Designing a nanobody against ribosomal protein eL20

The target was large ribosomal subunit protein eL20 from a Candidatus Bathyarchaeota archaeon.

Target sequence: MPWLIDMNIHLYTVKGKLRTGRQIISFRKIIPGTKIGDVIEKVYCELGSRHKVKRRQIIIEEIAEKML

Starting nanobody, numbered sequentially rather than by an antibody scheme: QVQLVESGGGLVQAGGSLRLSCAASGRSFSSLNMGWFRQAPGKEREIVGAISYDGRIKYYADSVRGRVTISRDYAQNTVYLQMNSLKPEDTAVYYCAADRSRSFGYANDEGAYNYWGQGTQVTVSS

This is the structural model for those sequences.
């Protein structure tokens, strides 16, 4: 936890959609990261693993930075 | 090369709304990530928001979250910043910026942007 404070890590709210078969499911995740690229990759990995979907089925629509 | 021209700035009352426009010319608009930055007197320039080259990903700074919307119009080669519920602290020169990398990974970092407009003044009176 201390390294989160010392490394310019911010919380990001990520909103988007998940396409699973014929369904579209909205998601909202809060992801820590040092830059937007890290956050995008974490979302792909987490949702891809959790929902067994490929990256193209994960549609990221909005990212907002939030201070801890 | 890309040329960026901001417009739509002006004087507005607190609580009001304003739409800024950024017209892009020179290179293909559809290959550019676009960002809006602002600089108040005596302050460092800061990100307001950004939109990816394909329009699929938007980023908003915490200070403006819920009050601004970024959009882009590929037919007009224009990016818009719709600002609502304006506050005196939103008073600044607003800059449009463009990034050729197509990576949105550094979209909130001004160092990622290759091209800059000259800015448009927004003044919010109390």
């Amino acid at each position: 936890m201390p390294w989160l404070i010392d490394m310019n890590i911010h919380l990001y709210t990520v909103k988007g959609k998940l396409r699973t078969g014929r369904q579209i499911i909205s998601f909202r995740k809060i992801i820590p990261g040092t830059k937007i690229g890290d956050v995008i990759e974490k979302v792909y990995c987490e949702l891809g693993s959790r929902h067994k979907v490929k990256r193209r089925q994960i549609i990221i629509e909005e990212i907002a930075e939030k201070m801890l | 090369q890309v040329q960026l021209v901001e417009s739509g700035g002006g004087l507005v009352q607190a609580g009001g709304s304003l739409r800024l426009s950024c017209a892009a010319s020179g290179r293909s608009f559809s290959s550019l990530n676009m960002g809006w930055f602002r600089q108040a007197p005596g302050k460092e320039r800061e990100i307001v928001g950004a939109i990816s080259y394909d329009g699929r990903i938007k980023y908003y700074a915490d200070s403006v979250r819920g009050r601004v919307t970024i959009s882009r119009d590929y037919a007009q080669n224009t990016v818009y910043l719709q600002m609502n519920s304006l506050k005196p602290e939103d008073t600044a020169v607003y800059y449009c910026a463009a990034d050729r990398s197509r990576s949105f990974g550094y979209a909130n970092d001004e160092g990622a942007y290759n091209y800059w407009g000259q800015g448009t003044q927004v003044t919010v009176s109390s």

All structures and binding outcomes here are computer predictions, not measurements.

Round 1. The predicted effect of Y59F on binding was positive. In the binder's CDR2, Y59 had rested against the target's Y12, I36, I63 and E65 and hydrogen-bonded to E65. Phenylalanine gave up that bond but kept all the packing, which suggests that this largely hydrophobic patch wanted the ring more than the hydroxyl. The binder's R65 also came near the target's similarly charged K66. The variant became the parent sequence.

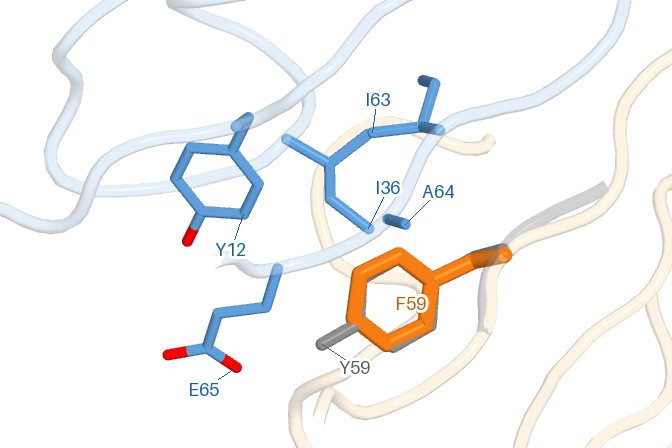
Y59F beside target Y12, I36, I63, A64 and E65, with the old side chain in gray, the new one in orange and target residues in blue. Each close-up shows one of several predicted models, with close polar atoms joined by dashes; some don't hold up in repeat predictions, and the text doesn't count them.

Round 2. With Y106F, predicted affinity fell far below that of the parent sequence. Y106, in CDR3, had both leaned on the target's K35 and hydrogen-bonded to it, whereas phenylalanine only leaned on it. Removing a hydroxyl was costly this time, probably because a bare ring offers the charged tip of a lysine no oxygen to pair with. Y106 stayed.

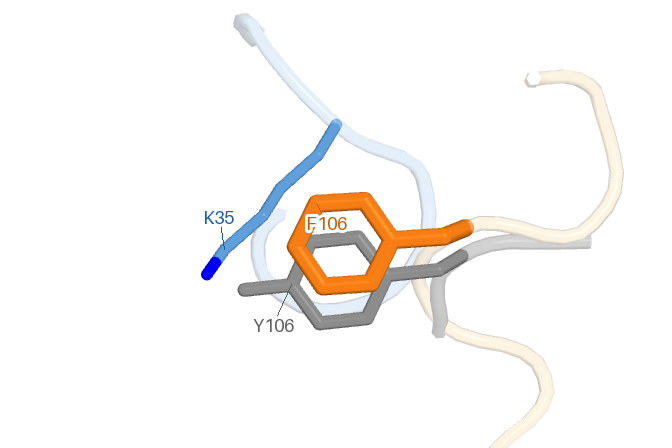
Y106F beside target K35.

Round 3. Next came I57Y, whose modelled binding was much weaker than that of the parent sequence. I57, in CDR2, had nestled against the target's I60 and I63. Tyrosine kept I60 and lost I63, reaching instead to the target's I40 and hydrogen-bonding to Y44. Elsewhere, the binder's N108 gained a hydrogen bond to target E65 and its R65 left target K66, but its K58 lost a backbone hydrogen bond to target E61. The bulky ring may have disturbed the pairing of the two backbones, and the change was dropped.

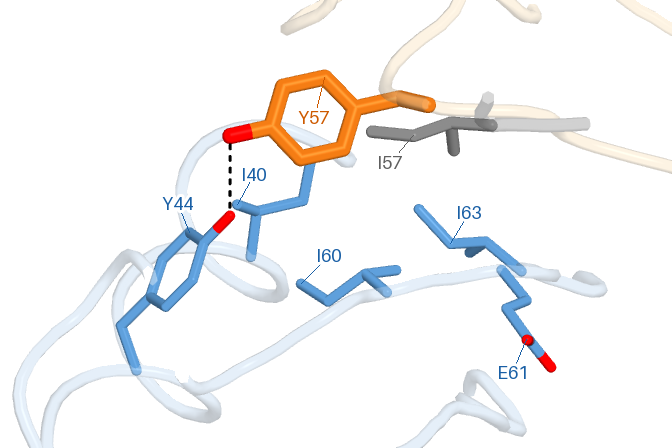
I57Y among target I40, Y44, I60, E61 and I63.

Round 4. The computed effect of Y106D was neutral. Aspartate replaced the tyrosine's packing and hydrogen bond with a salt bridge to the same target residue, K35, and the binder's R65 no longer sat close to target K66. One polar partner for the lysine seemed about as good as the other here, so the parent sequence was unchanged.

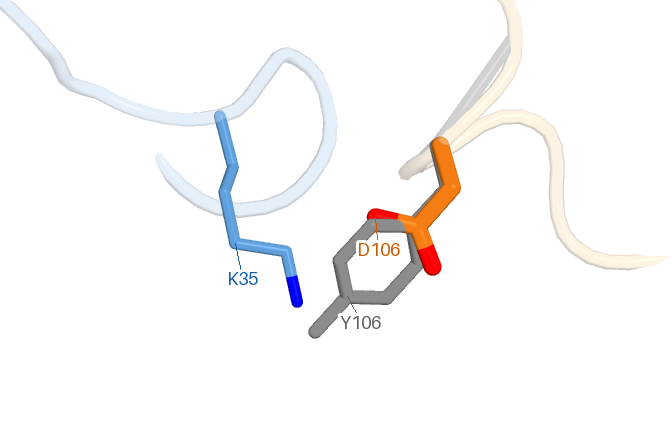
Y106D beside target K35.

Round 5. D99S/N108Q raised predicted affinity over the parent sequence. Both positions lie in CDR3, and neither aspartate nor serine at 99 made lasting contact with the target. N108 had simply touched the target's I36, while the longer glutamine kept that contact and added hydrogen bonds to target Y12 and the backbone of I36. That extra reach is a plausible explanation, but neither change was tested alone, so the credit belongs to the pair. Both were carried forward.

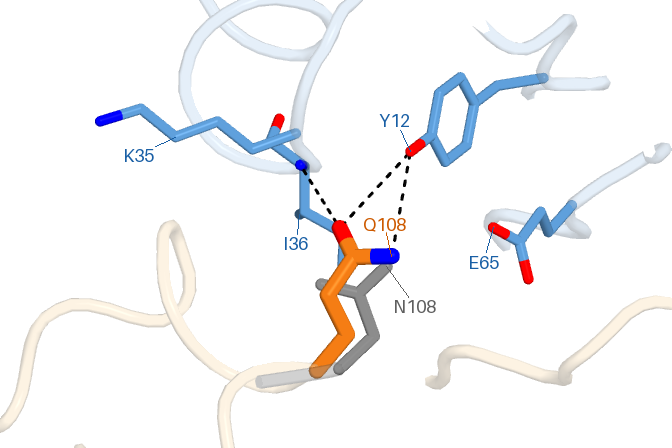
N108Q among target Y12, K35, I36 and E65.

Round 6. For I57M/F104H, binding was predicted to be far weaker than for the parent sequence. I57 had sat against the target's I60 and I63, while F104, in CDR3, had only grazed target I36. The variant could not be placed reliably on the target, leaving no new contacts to interpret. Flexible methionine may have fitted less snugly than branched isoleucine, but the histidine could also have been responsible. Neither change was kept.

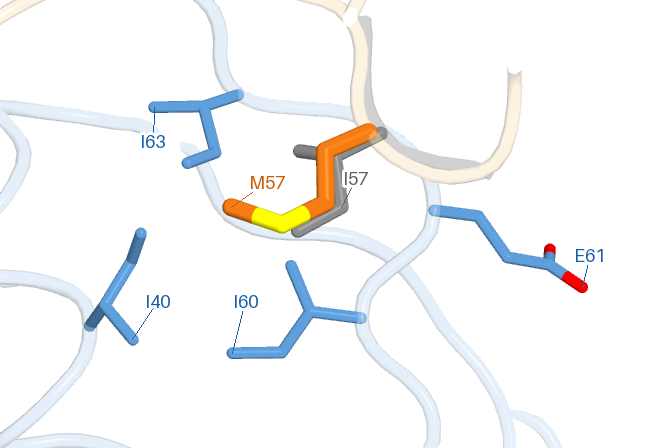
I57M overlaid on the earlier design's pose, with target I40, I60, E61 and I63.

Round 7. R56L had a neutral effect on predicted binding. This CDR2 arginine only brushed the target's I60 and E61, and leucine did the same. Trading a positive charge for a hydrophobic group apparently mattered little at the edge of the interface, and R56 remained.

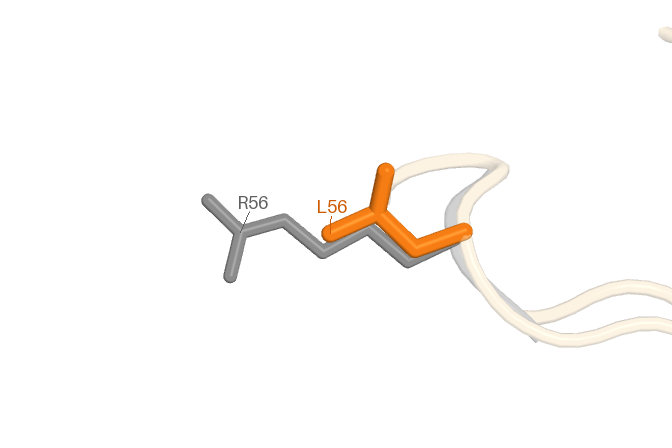
R56L, with no target residue near enough to draw.

Round 8. With R56K, computed affinity matched that of the parent sequence. Lysine preserved the charge and, like arginine, hardly reached the target's I60 and E61. With no salt bridge gained or lost, there was little to separate them, and the change was not adopted.

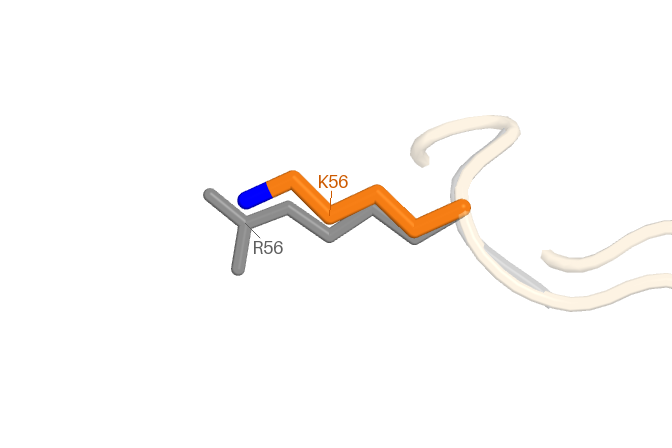
R56K, with no target residue within drawing range.

Round 9. The I57R variant was predicted to bind much more weakly than the parent sequence. It yielded no dependable bound structure, so what replaced the isoleucine's contacts with target I60 and I63 is unknown. A long, charged side chain was probably a poor match for those hydrophobic neighbors. I57 stayed.

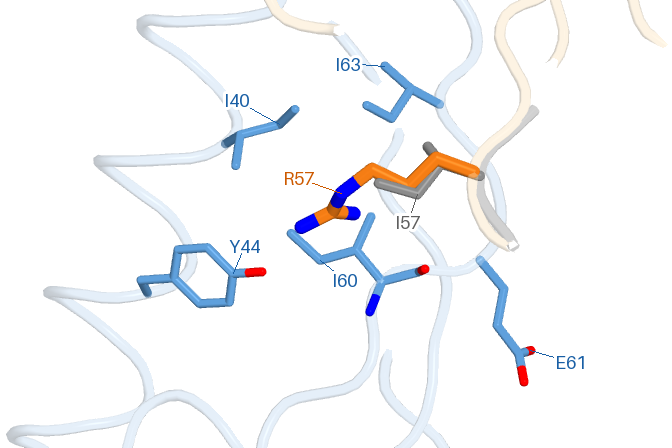
I57R overlaid on the earlier design's pose, with target I40, Y44, I60, E61 and I63.

Round 10. Y106D, tried again on the sequence that now carried D99S/N108Q, had a positive effect on predicted binding. In this background, Y106 made only glancing contact with the target's K35, whereas aspartate formed a salt bridge to it. The swap that had been an even trade in round 4 may have paid off because the tyrosine now had less to lose. D106 joined the parent sequence.

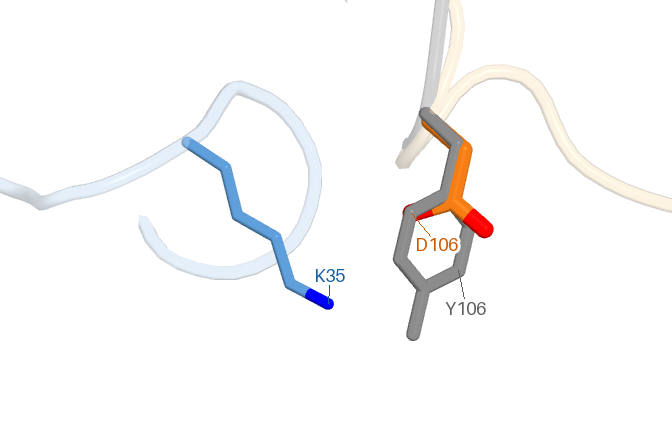
Y106D next to target K35.

Round 11. D106E left modelled affinity about level with the parent sequence. The longer glutamate made no persistent contact with the target, so the salt bridge to K35 was gone, and the binder's I57 also lost touch with target I63. The contacts do not explain why this cost so little. A polar or acidic group near the lysine may be enough without a fixed bridge. D106 was retained.

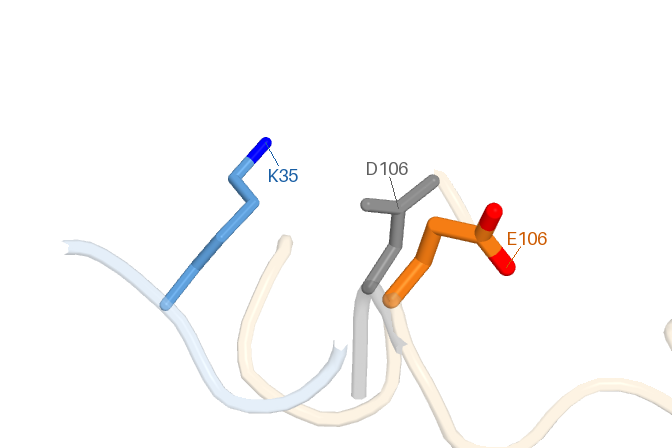
D106E beside target K35.

Round 12. With G105V, expected binding was far weaker than that of the parent sequence. G105, in CDR3, made a backbone hydrogen bond to the target's G37. Valine kept the bond and pressed its side chain against G37, but the binder's I57 lost target I63 and its D106 lost the bridge to target K35. Since those same losses were tolerated in round 11, the likelier problem was crowding or loop strain where the backbones meet. The glycine stayed.

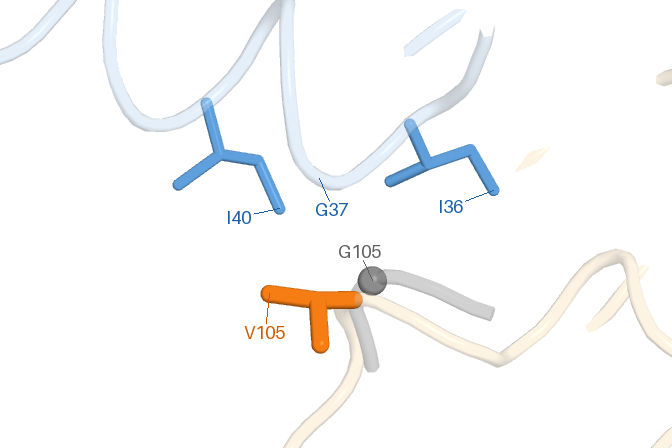
G105V against target I36, G37 and I40.

Round 13. The predicted effect of the reversion F59Y was negative. Tyrosine recovered its hydrogen bond to the target's E65 and still contacted I36, I63 and E65, but it no longer lay against Y12. The binder's R65 also lost its packing with target K66, and its D106 lost the salt bridge to target K35. As in round 1, the hydroxyl seemed not to earn its place, and F59 was kept.

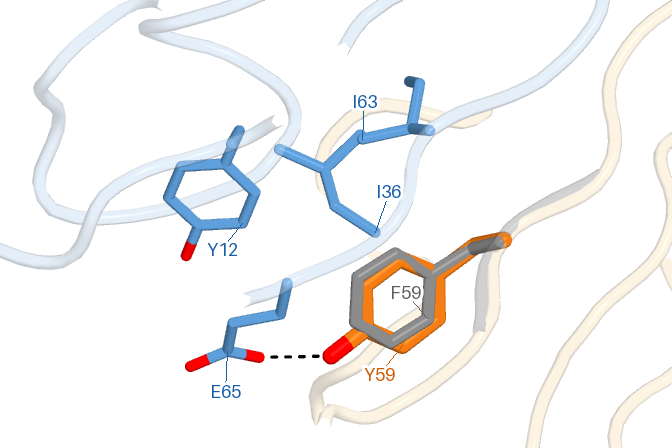
F59Y among target Y12, I36, I63 and E65.

Round 14. R56K, repeated on the sequence containing D106, again matched the parent sequence in predicted affinity. Both side chains only skimmed the target's I60 and E61, supporting the view that this position contributed little. R56 remained.

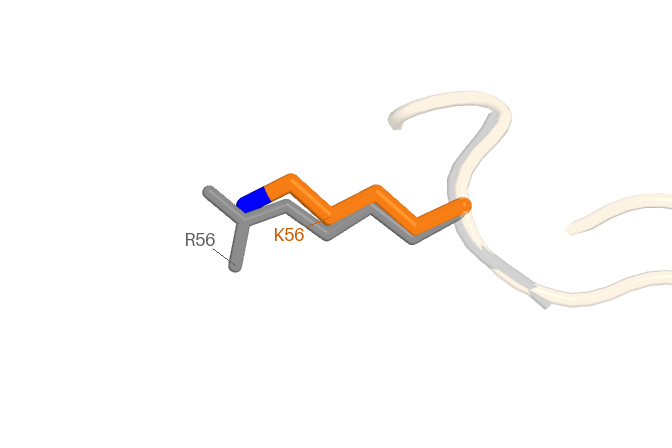
R56K, with no target residue close enough to show.

Round 15. For F59D, computed binding was much weaker than for the parent sequence. Phenylalanine had covered the target's Y12, I36, I63 and E65, while the aspartate variant settled into no trustworthy binding arrangement. It presumably left the hydrophobic patch unfilled and put a negative charge beside the acidic E65. The change was discarded.

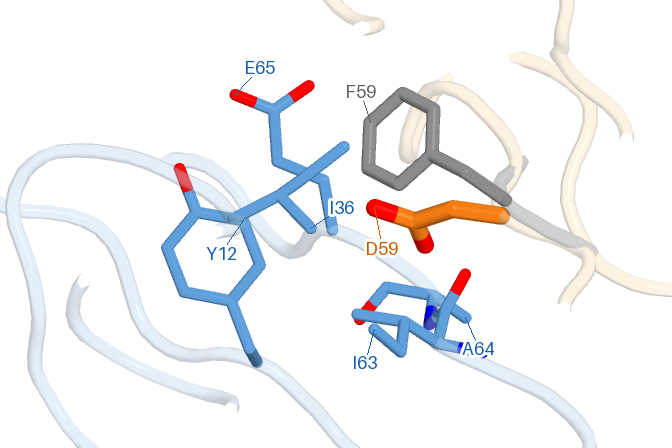
F59D overlaid on the earlier design's pose, with target Y12, I36, I63, A64 and E65.

Round 16. Q108R had a negative effect on predicted binding. Arginine kept the glutamine's hydrogen bond to target Y12 and its packing with I36, and added contact with H10 and a salt bridge to E65. However, it lost the hydrogen bond to the I36 backbone, and the binder's D106 lost its bridge to target K35. The amide's fit to the backbone may have been worth more than the new charge pair, so Q108 stayed.

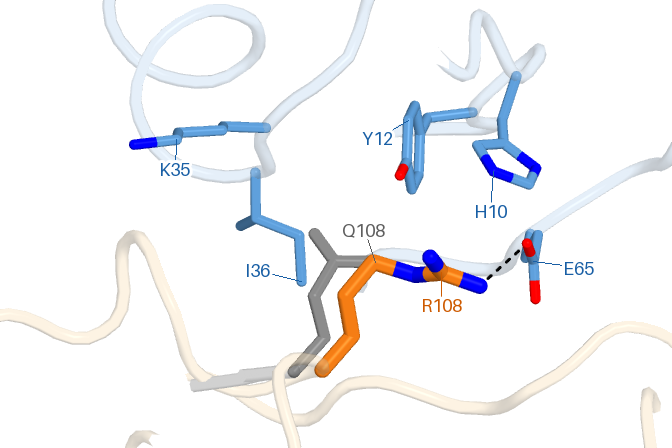
Q108R among target H10, Y12, K35, I36 and E65.

The best design was the one reached in round 10, carrying Y59F/D99S/Y106D/N108Q. It was predicted to bind far better than the starting nanobody, with a confidently modelled interface.

Final sequence: QVQLVESGGGLVQAGGSLRLSCAASGRSFSSLNMGWFRQAPGKEREIVGAISYDGRIKFYADSVRGRVTISRDYAQNTVYLQMNSLKPEDTAVYYCAASRSRSFGDAQDEGAYNYWGQGTQVTVSS

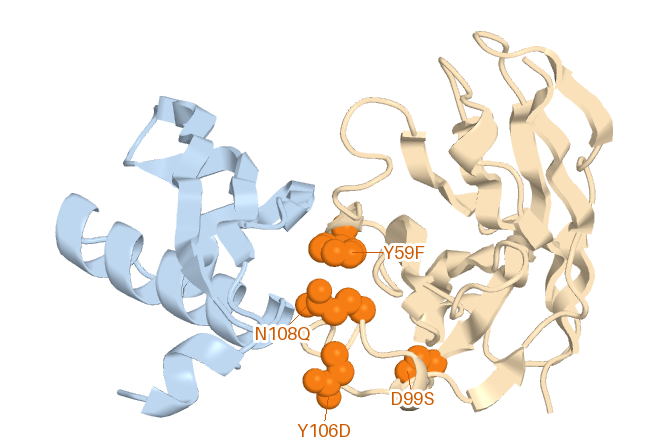
The whole final complex, with the target in pale blue, the binder in pale orange and side chains that differ from the start as orange spheres.

For this target, the predictions favor a binder that pairs its backbone with the strand running from E61 to E65. In the final model, the binder's K58 and framework residues Y60 and D62 supplied those hydrogen bonds, while its R65 rested on target A64 and K66. Alongside that pairing, the predictions favor hydrophobic side chains of the right shape: isoleucine at binder position 57 against target I60 and I63, and phenylalanine at 59 over target Y12, I36, I63 and E65.

In CDR3, they favor glycine at 105 against target G37, a polar and preferably acidic residue at 106 near target K35, and glutamine at 108, introduced together with S99, to reach target Y12 and the I36 backbone. Position 56 appears tolerant. The changes to avoid, by these predictions, are a large ring or positive charge at 57, a hydroxyl or acid at 59, added bulk at 105, a bare aromatic ring at 106 and arginine at 108.